Stepwise changes to a minibinder against a Streptomyces nucleic acid-binding protein

The target was a nucleic acid-binding protein from Streptomyces.

Target sequence: MAATYDFPSDLLAGQEELRQVQAELSVLLKRLPWSVEPLDGFSDDTGWRLVERPASPGWTDDEQAEVEKLRRREHELVVFVSTHRYWGELTGVDRVQARARLKHAHGAAPSPGGTEPSS

Starting binder sequence: QLKFKKLLKKIKTFFKQLMEENGYGISDKELKFAQDALVRIFKRKKFKKISKEDIFDLFIEVLNHFPNLRLKISYDDFQDAFDSFYEQFFQ

Backbone model:
């Protein structure tokens, strides 16, 4: 009997948004210089591959702010997922397995329609 | 008591292990850049007592300085790897 986990819908939705934020961050980081601070270029032979980097001009303030917005949201979602009360219902090995299953779970239930009272 | 020179050695060991596990042969120069960043970040923060959470915050901030390394591992996978590393090397 394979272990199955009935993830709460808010946990599934949080994980899905985390994946989307991480994908967006990845696209952005690929366009930016390889270091946030200005650094000289280098060439280093690790024996199996040559590692080369041009001089990095570092990031502008606008680039840093854009990335920081995504990192802040990423951090919030990681905290939300990792501290979710659902994990307290599981022990040791089951919790490890459940976390792995969550990362591969397909989309959360559609956003609930209906009333959302202000808090 | 936690000595800062031990943190410098540990971030080097952790980043090397982590990047190799993720298929990236991190160079000695890249490890030195990470250690230099740790020095600057640590001096800014003036810890009295350094916790596991503080060490994680230091290490992830260093990783975030180098997008080519950050791209090799997600934040949540980094967190899991750090927890395992911490259990092994800070006991």
């Amino acid at each position: 009997m394979a272990a199955t986990y009935d993830f709460p819908s808010d946990l599934l939705a949080g994980q899905e948004e985390l994946r989307q934020v991480q994908a967006e961050l990845s696209v952005l980081l690929k366009r930016l210089p390889w270091s946030v601070e200005p650094l000289d270029g280098f060439s280093d032979d690790t024996g199996w591959r040559l590692v080369e980097r041009p001089a990095s001009p570092g990031w502008t303030d606008d680039e840093q702010a854009e990335v920081e917005k995504l990192r802040r949201r990423e951090h919030e979602l990681v905290v939300f997922v990792s501290t979710h009360r659902y994990w307290g219902e599981l022990t040791g090995v089951d919790r490890v397995q459940a976390r792995a299953r969550l990362k591969h779970a397909h989309g959360a239930a559609p956003s609930p329609g209906g009333t959302e009272p202000s808090s | 008591q936690l000595k800062f020179k031990k943190l410098l050695k540990k971030i080097k060991t952790f980043f090397k292990q982590l990047m190799e596990e993720n298929g990236y042969g991190i160079s000695d120069k890249e490890l030195k850049f990470a250690q230099d960043a740790l020095v600057r970040i640590f001096k800014r923060k003036k810890f009295k007592k350094i916790s596991k959470e503080d060490i994680f915050d230091l290490f992830i901030e260093v990783l975030n300085h180098f997008p080519n390394l950050r791209l090799k591992i997600s934040y949540d996978d980094f967190q899991d790897a750090f927890d395992s590393f911490y259990e092994q090397f800070f006991q």

All structures and binding effects below were computed rather than measured, and would need confirming by experiment.

Step 1. The starting binder received K29R/L71H/Q79E. Its Lys29 had rested against target Phe42, its Leu71 in helix 4 against target Ser26, Leu29 and Lys30, and its Gln79 had grazed target Val78. On a first look, the changes seemed to hurt predicted binding severely. No reliable complex emerged to show which was responsible, and the starting design remained the parent sequence.

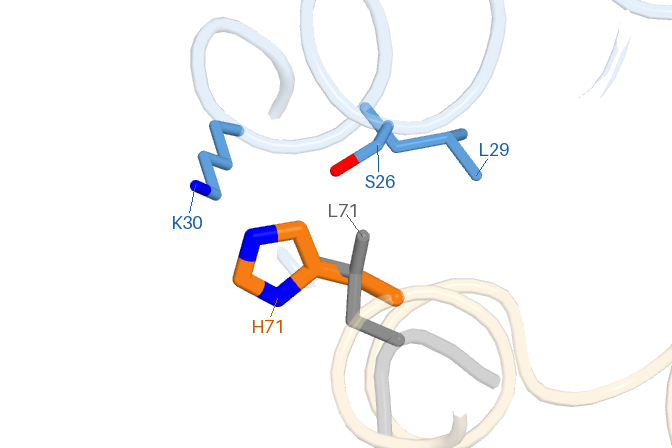
L71H beside target Ser26, Leu29 and Lys30, with the old side chain gray, the new one orange and target residues blue. Dashes in these pictures mark polar contacts in a single prediction; the text counts only contacts that most of the models share.

Step 2. D28K/K29E/S74L reversed two charges in helix 2 and altered a loop. Binder Asp28 had made a backbone hydrogen bond to target Asp44, Lys29 had met target Phe42, and Ser74 had brushed target Gln22. Predicted binding worsened greatly, and the changes were discarded. The binder could not be placed with confidence, leaving the cause unclear.

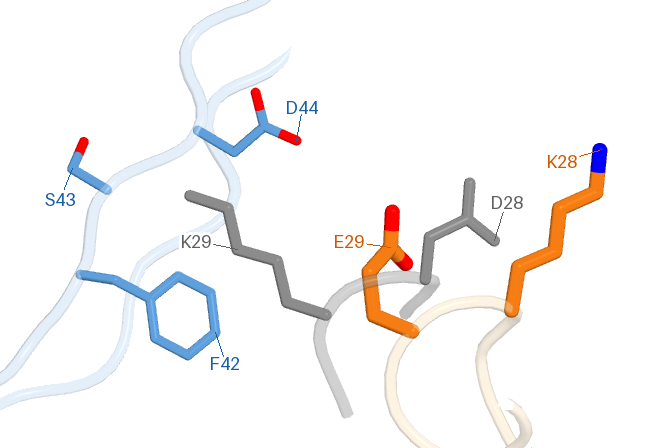
K29E and D28K near target Phe42, Ser43 and Asp44.

Step 3. F33L/R40K/N64S/L71D replaced binder Phe33, which had lain against target Trp34, Leu39 and Phe42, and Arg40, which had paired with target Glu37. Binder Asn64 had contacted target Arg71, and Leu71 the target's Ser26, Leu29 and Lys30. The variant was dropped, being predicted to bind far worse. It gave no dependable arrangement, and the four effects could not be separated.

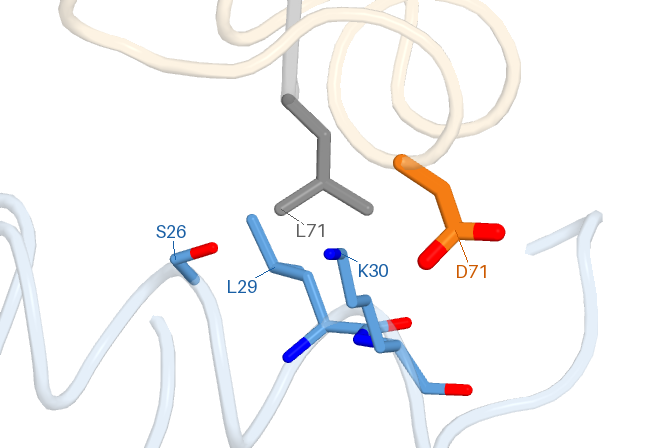
L71D with target Ser26, Leu29 and Lys30.

Step 4. K29R/R40N/F66N/D76K altered the binder's contacts with target Phe42 (from Lys29), Glu37 (from Arg40), and Trp34 and Ser35 (from Phe66). In helix 5, Asp76 had hydrogen-bonded to target Gln22 and formed a salt bridge with target Lys103. The set appeared to harm modelled binding badly and was rejected. No credible complex formed, possibly in part because a lysine at position 76 would repel target Lys103.

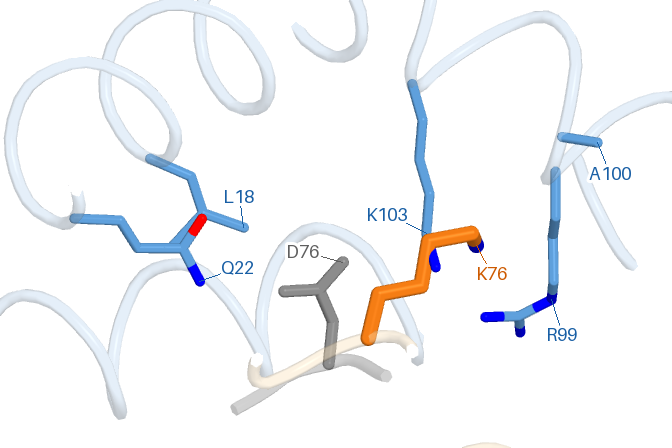
D76K, overlaid on the earlier pose, with target Leu18, Gln22 and Lys103.

Step 5. S27N/D28E/R70Y/S74E involved binder Ser27 and Asp28, both hydrogen-bonded to target Asp44, with Ser27 also touching target Val51. Binder Arg70 had formed a salt bridge with target Glu74, and Ser74 had skimmed target Gln22. Computed binding fell steeply, so the parent sequence stood. The binder's placement was uncertain, although exchanging a charge pair for a neutral ring may have contributed.

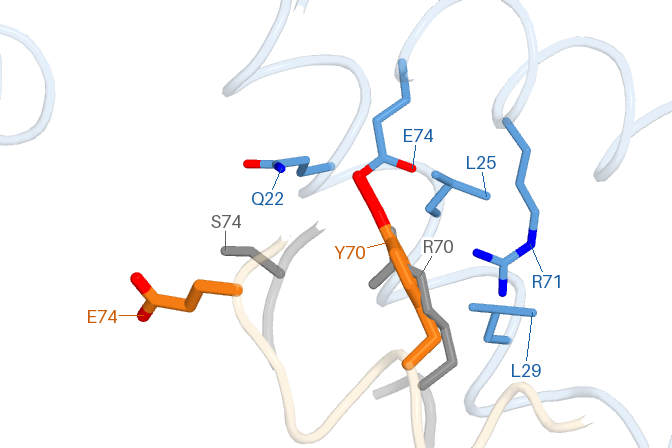
R70Y and S74E among target Gln22, Leu29, Arg71 and Glu74.

Step 6. S27V/N64D/L71Y/D76H changed the binder residues facing target Asp44 and Val51 (Ser27), Arg71 (Asn64), Ser26, Leu29 and Lys30 (Leu71), and Gln22 and Lys103 (Asp76). The variant was set aside as a far weaker predicted binder, with no trustworthy bound structure. Valine lacks serine's hydroxyl and histidine lacks aspartate's negative charge, so lost polar contacts were a plausible cause.

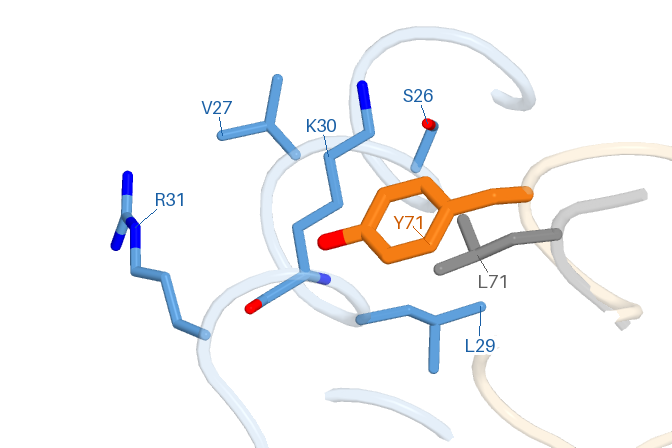
L71Y, overlaid on the earlier pose, with target Ser26, Leu29 and Lys30.

Step 7. E30M/L71K/D77R replaced binder Glu30, which had touched target Phe42 and paired with target Arg53, and Asp77, a partner of target Lys103. Leu71 had sat on the target patch around Leu29. The changes looked very damaging to predicted binding and were not kept. No binding mode was resolved, perhaps because two basic target residues each lost an acidic partner.

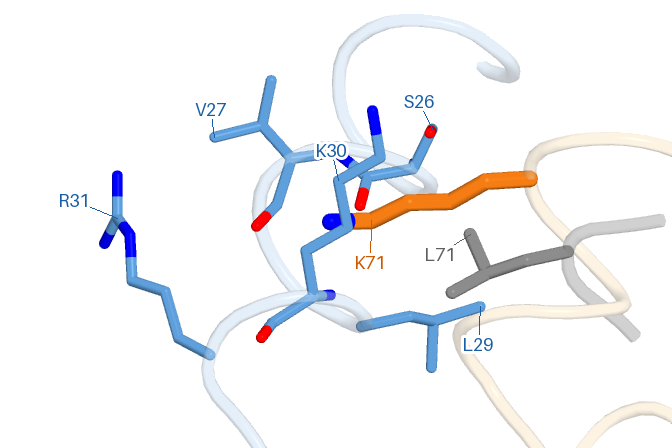
L71K, overlaid on the earlier pose, near target Ser26, Leu29, Lys30 and Arg31.

Step 8. N68S/L71E lay within helix 4, where binder Asn68 had only grazed target Trp34 and Arg53, and Leu71 had covered target Ser26, Leu29 and Lys30. Modelled binding worsened sharply, and the pair was discarded. Without a reliable complex, contacts offered no explanation.

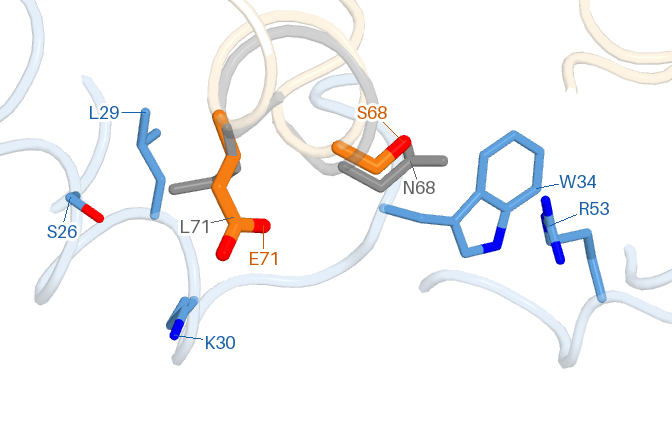
L71E and N68S with target Ser26, Leu29, Lys30, Trp34 and Arg53.

Step 9. D28L/F33Y lay within helix 2, where binder Asp28 had made a backbone hydrogen bond to target Asp44 and Phe33 had nestled among target Trp34, Leu39 and Phe42. The variant was dropped, with far poorer expected binding and no settled placement. An added hydroxyl may have fitted that cluster badly, though it was not tested alone.

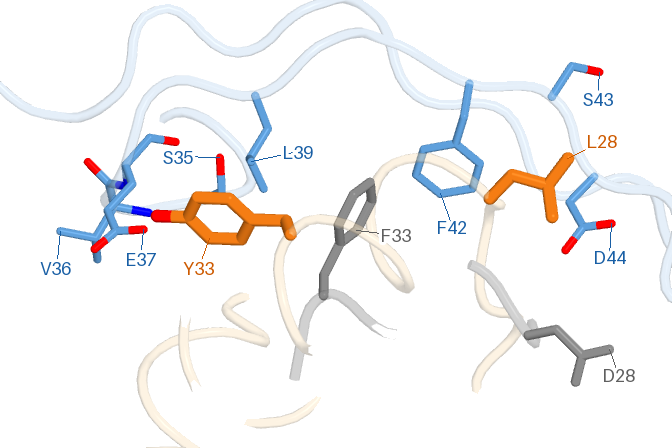
F33Y and D28L, overlaid on the earlier pose, with target Leu39, Phe42 and Asp44.

Step 10. N64D/H65K/L71E/D76E changed binder Asn64, beside target Arg71, and His65, whose backbone had bonded to that of target Val36. Leu71 had contacted target Ser26, Leu29 and Lys30, and Asp76 target Gln22 and Lys103. The set seemed to hurt predicted binding and was rejected. Binder Asp64 gained a salt bridge with target Arg71, Lys65 kept the backbone bond while leaning on Val36, and Tyr75 settled against target His75. However, binder Glu71 and Glu76 made only glancing contacts, and those losses probably outweighed the gains.

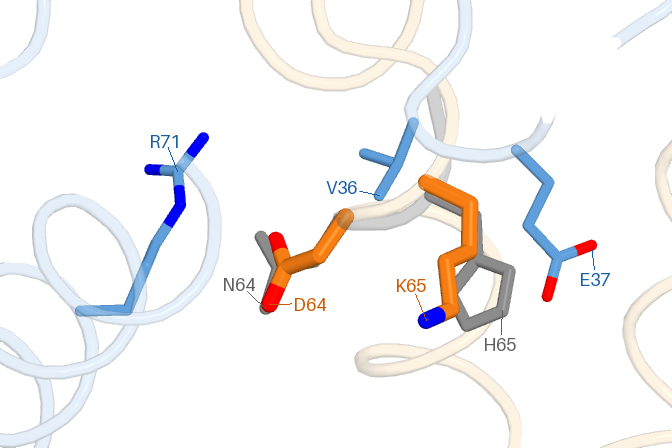
H65K and N64D beside target Val36, Glu37 and Arg71.

Step 11. G25E/P67A/Y75E altered binder Gly25, a loop residue with a backbone hydrogen bond to target Arg49, and Pro67 in helix 4, which had touched target Leu29, Trp34 and Trp59. Binder Tyr75 had lain against target Glu74 and Val78 and hydrogen-bonded to target His75. Predicted binding improved, and this became the parent sequence. Glu25 added packing against target Trp48 and Arg49, while Glu75 kept the His75 bond despite the nearby negative charge of target Glu74. Ala67 left Trp59 but formed a main-chain hydrogen bond with target Trp34. Alanine has the backbone NH that proline lacks, which may explain part of the gain.

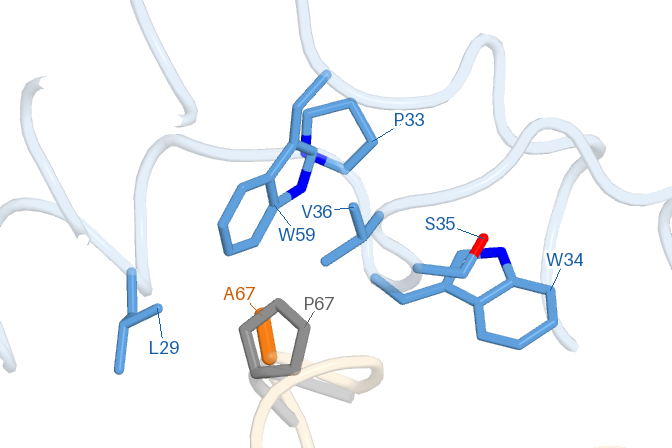
P67A among target Leu29, Pro33, Trp34 and Trp59.

Step 12. H65Q/S74P replaced binder His65, which had bonded to the target Val36 backbone and touched target Glu37, and Ser74, in marginal contact with target Gln22 and Glu74. The variant was kept as the parent sequence, being predicted to bind better. Gln65 retained the backbone bond without the Glu37 contact, and Pro74 rested against target Gln22. Proline may also have stiffened the loop before helix 5, although neither change was isolated.

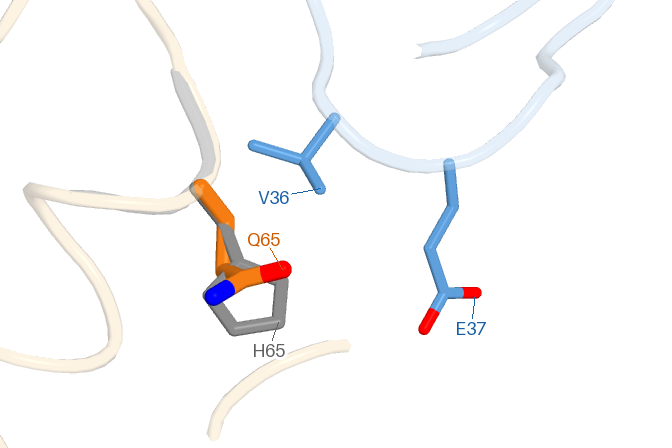
H65Q with target Val36 and Glu37.

Step 13. F33Y/N64W enlarged binder Phe33, set against target Trp34, Leu39 and Phe42, and Asn64, set against target Arg71. The pair appeared to weaken computed binding drastically and was discarded. No dependable complex was obtained, and crowding at either site was one possible reason.

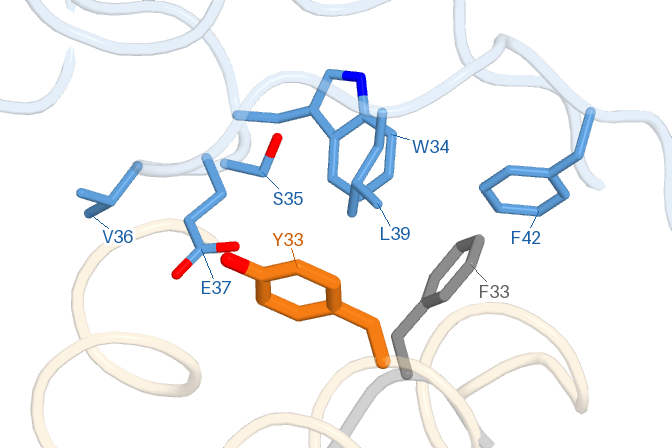
F33Y, overlaid on the earlier pose, with target Trp34, Leu39 and Phe42.

Step 14. L8K/K29Q/F33N/L71E included binder Leu8 in helix 1, which had no lasting target contact. Lys29 had met target Phe42 and Asp44, Phe33 target Trp34, Leu39 and Phe42, and Leu71 target Ser26, Leu29 and Lys30. Modelled binding improved, and all four changes entered the parent sequence. Lys8 stayed off the interface, Gln29 preserved the earlier contacts, Asn33 merely brushed the two target rings, and binder Phe66 lost target Ser35. Glu71 hydrogen-bonded to target Ser26 while still lying against Leu29 and Lys30, which may have offset the lost packing. L71E had also appeared in the weaker variants of steps 8 and 10, so any benefit probably depended on the surrounding sequence.

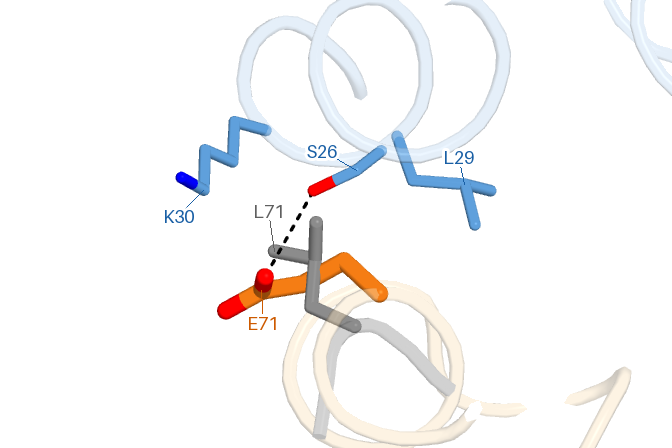
L71E beside target Ser26, Leu29 and Lys30.

Step 15. A67P/R70W/E75M replaced binder Ala67, bonded to the target Trp34 backbone, and Arg70, paired with target Glu74; both had touched target Leu29. Binder Glu75 had engaged target Glu74, His75 and Val78. The changes seemed to hurt predicted binding greatly and were rejected. Pro67 lost the backbone bond, Trp70 traded its salt bridge for packing against target Val67 and Arg71, and Met75 only skimmed Arg71. Binder Glu71 also lost contacts. New salt bridges from binder Arg40 and Arg44 to target Glu37 apparently could not compensate.

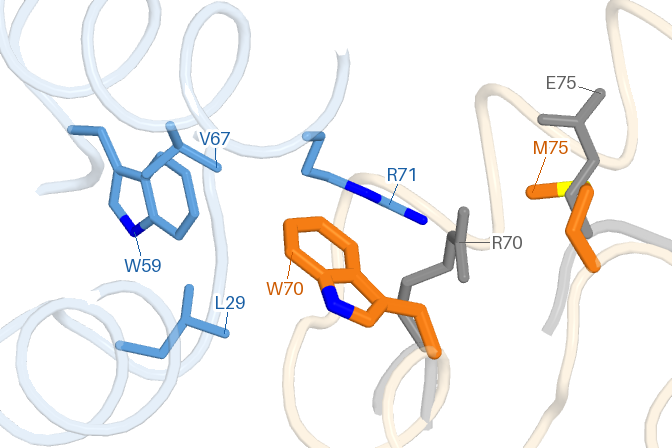
E75M and R70W near target Leu29, Trp59, Val67 and Arg71, with the old binder overlaid on the new pose.

Step 16. Q29Y/A67M/E75V/D77Y changed the binder residues contacting target Phe42 and Asp44 (Gln29), Leu29 and Trp34 (Ala67), Glu74, His75 and Val78 (Glu75), and Lys103 (Asp77). The variant was dropped for far worse predicted binding. The binder sat differently, with Tyr29 against target Leu29 and Lys30, Met67 grazing target Val36 and Arg71, and Val75 and Tyr77 making no stable contact. Losing polar anchors in helix 5 may have encouraged the shift.

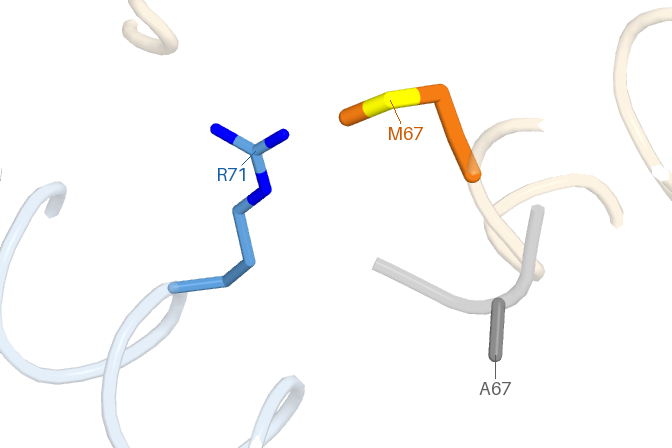
A67M near target Arg71, with the old binder overlaid on the new pose.

Step 17. Q29R/A67D placed charges at binder Gln29, which had contacted target Phe42 and Asp44, and Ala67, which had contacted target Leu29 and Trp34. Computed binding worsened greatly, and the parent sequence stood. Both new residues kept those contacts, and Asp67 also reached target Trp59. Elsewhere, binder Glu25 and Glu71 lost backbone hydrogen bonds, and Arg70 left target Leu29 and approached the like-charged target Arg71. Burying a carboxylate among nonpolar side chains was a likely cost.

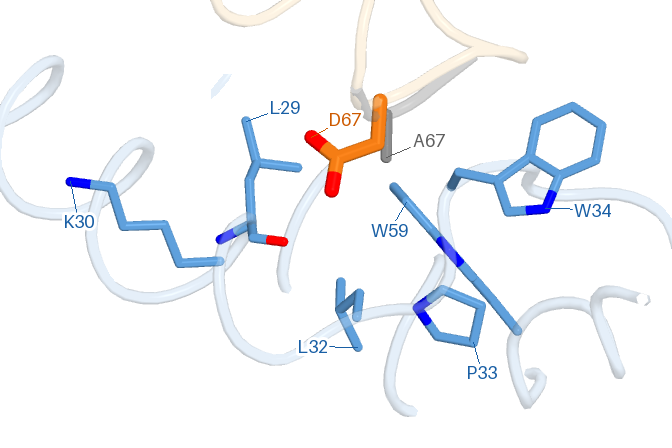
A67D among target Leu29, Pro33, Trp34 and Trp59.

Step 18. S27M/N33M/N64D/N68Q replaced binder Ser27, which had hydrogen-bonded to target Asp44 and touched target Val51. Asn33 had brushed target Trp34 and Phe42, Asn64 had met target Arg71, and Asn68 target Trp34. The variant was set aside as a weaker predicted binder. Met33 packed against both rings, Asp64 added a salt bridge with Arg71, and Gln68 stayed on Trp34. Met27 lay against target Phe42 and Val51 without the Asp44 bond, while binder Glu25 and Asp28 lost backbone hydrogen bonds and Glu25 left target Trp48. Disturbance of this loop probably outweighed the gains.

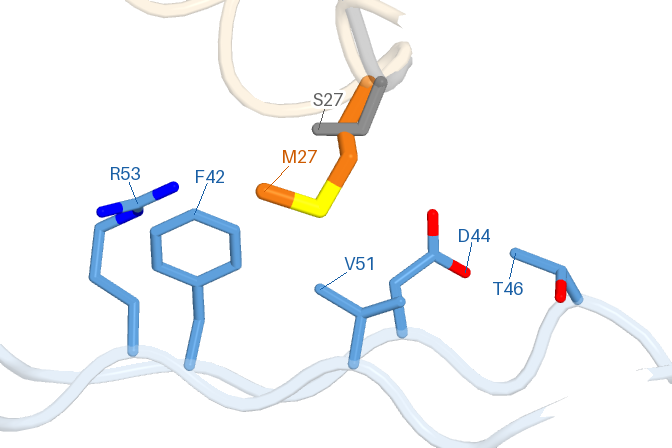
S27M with target Phe42, Asp44, Val51 and Arg53.

The best design was that of step 14, combining G25E/P67A/Y75E, H65Q/S74P and L8K/K29Q/F33N/L71E. It was predicted to bind far better than the starting binder, with a confidently modelled interface.

Final binder sequence: QLKFKKLKKKIKTFFKQLMEENGYEISDQELKNAQDALVRIFKRKKFKKISKEDIFDLFIEVLNQFANLREKIPEDDFQDAFDSFYEQFFQ

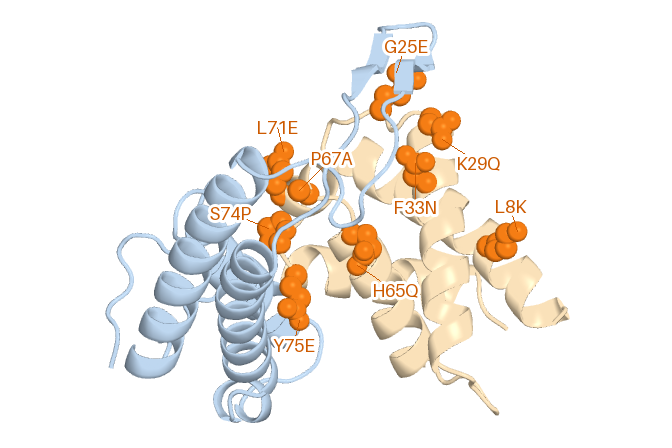
The whole final complex, with the target pale blue, the binder pale orange and side chains that differ from the start as orange spheres.

The predictions favored three contact regions, although changes always came in groups and preferences at single positions remained inferences. In the first, binder residues 24 to 30 met target Phe42, Asp44, Trp48, Arg49, Val51 and Arg53. This region appeared to suit a small hydrogen-bonding residue at 27, an acid at 30 for target Arg53, and side chains at 25 and 29 that packed while preserving backbone bonds.

In the second, binder residues 64 to 71 covered target Leu29, Trp34 and their neighbors. The favored binder had an aromatic ring at 66, a small nonpolar residue with a free backbone NH at 67, and arginine at 70 for target Glu74. Glutamate at 71 bonded to target Ser26 in the final context. In the third, binder Pro74 and Asp76 met target Gln22, Glu75 bonded to target His75, and Asp77 and Asp80 paired with target Lys103.

The predictions disfavored variants with proline, charge or bulk at binder position 67, larger residues at 27, aromatics at 70, nonpolar residues at 75, or basic residues at 76 or 77. Extra packing or an added salt bridge did not improve predicted binding when established hydrogen bonds were lost at several other sites.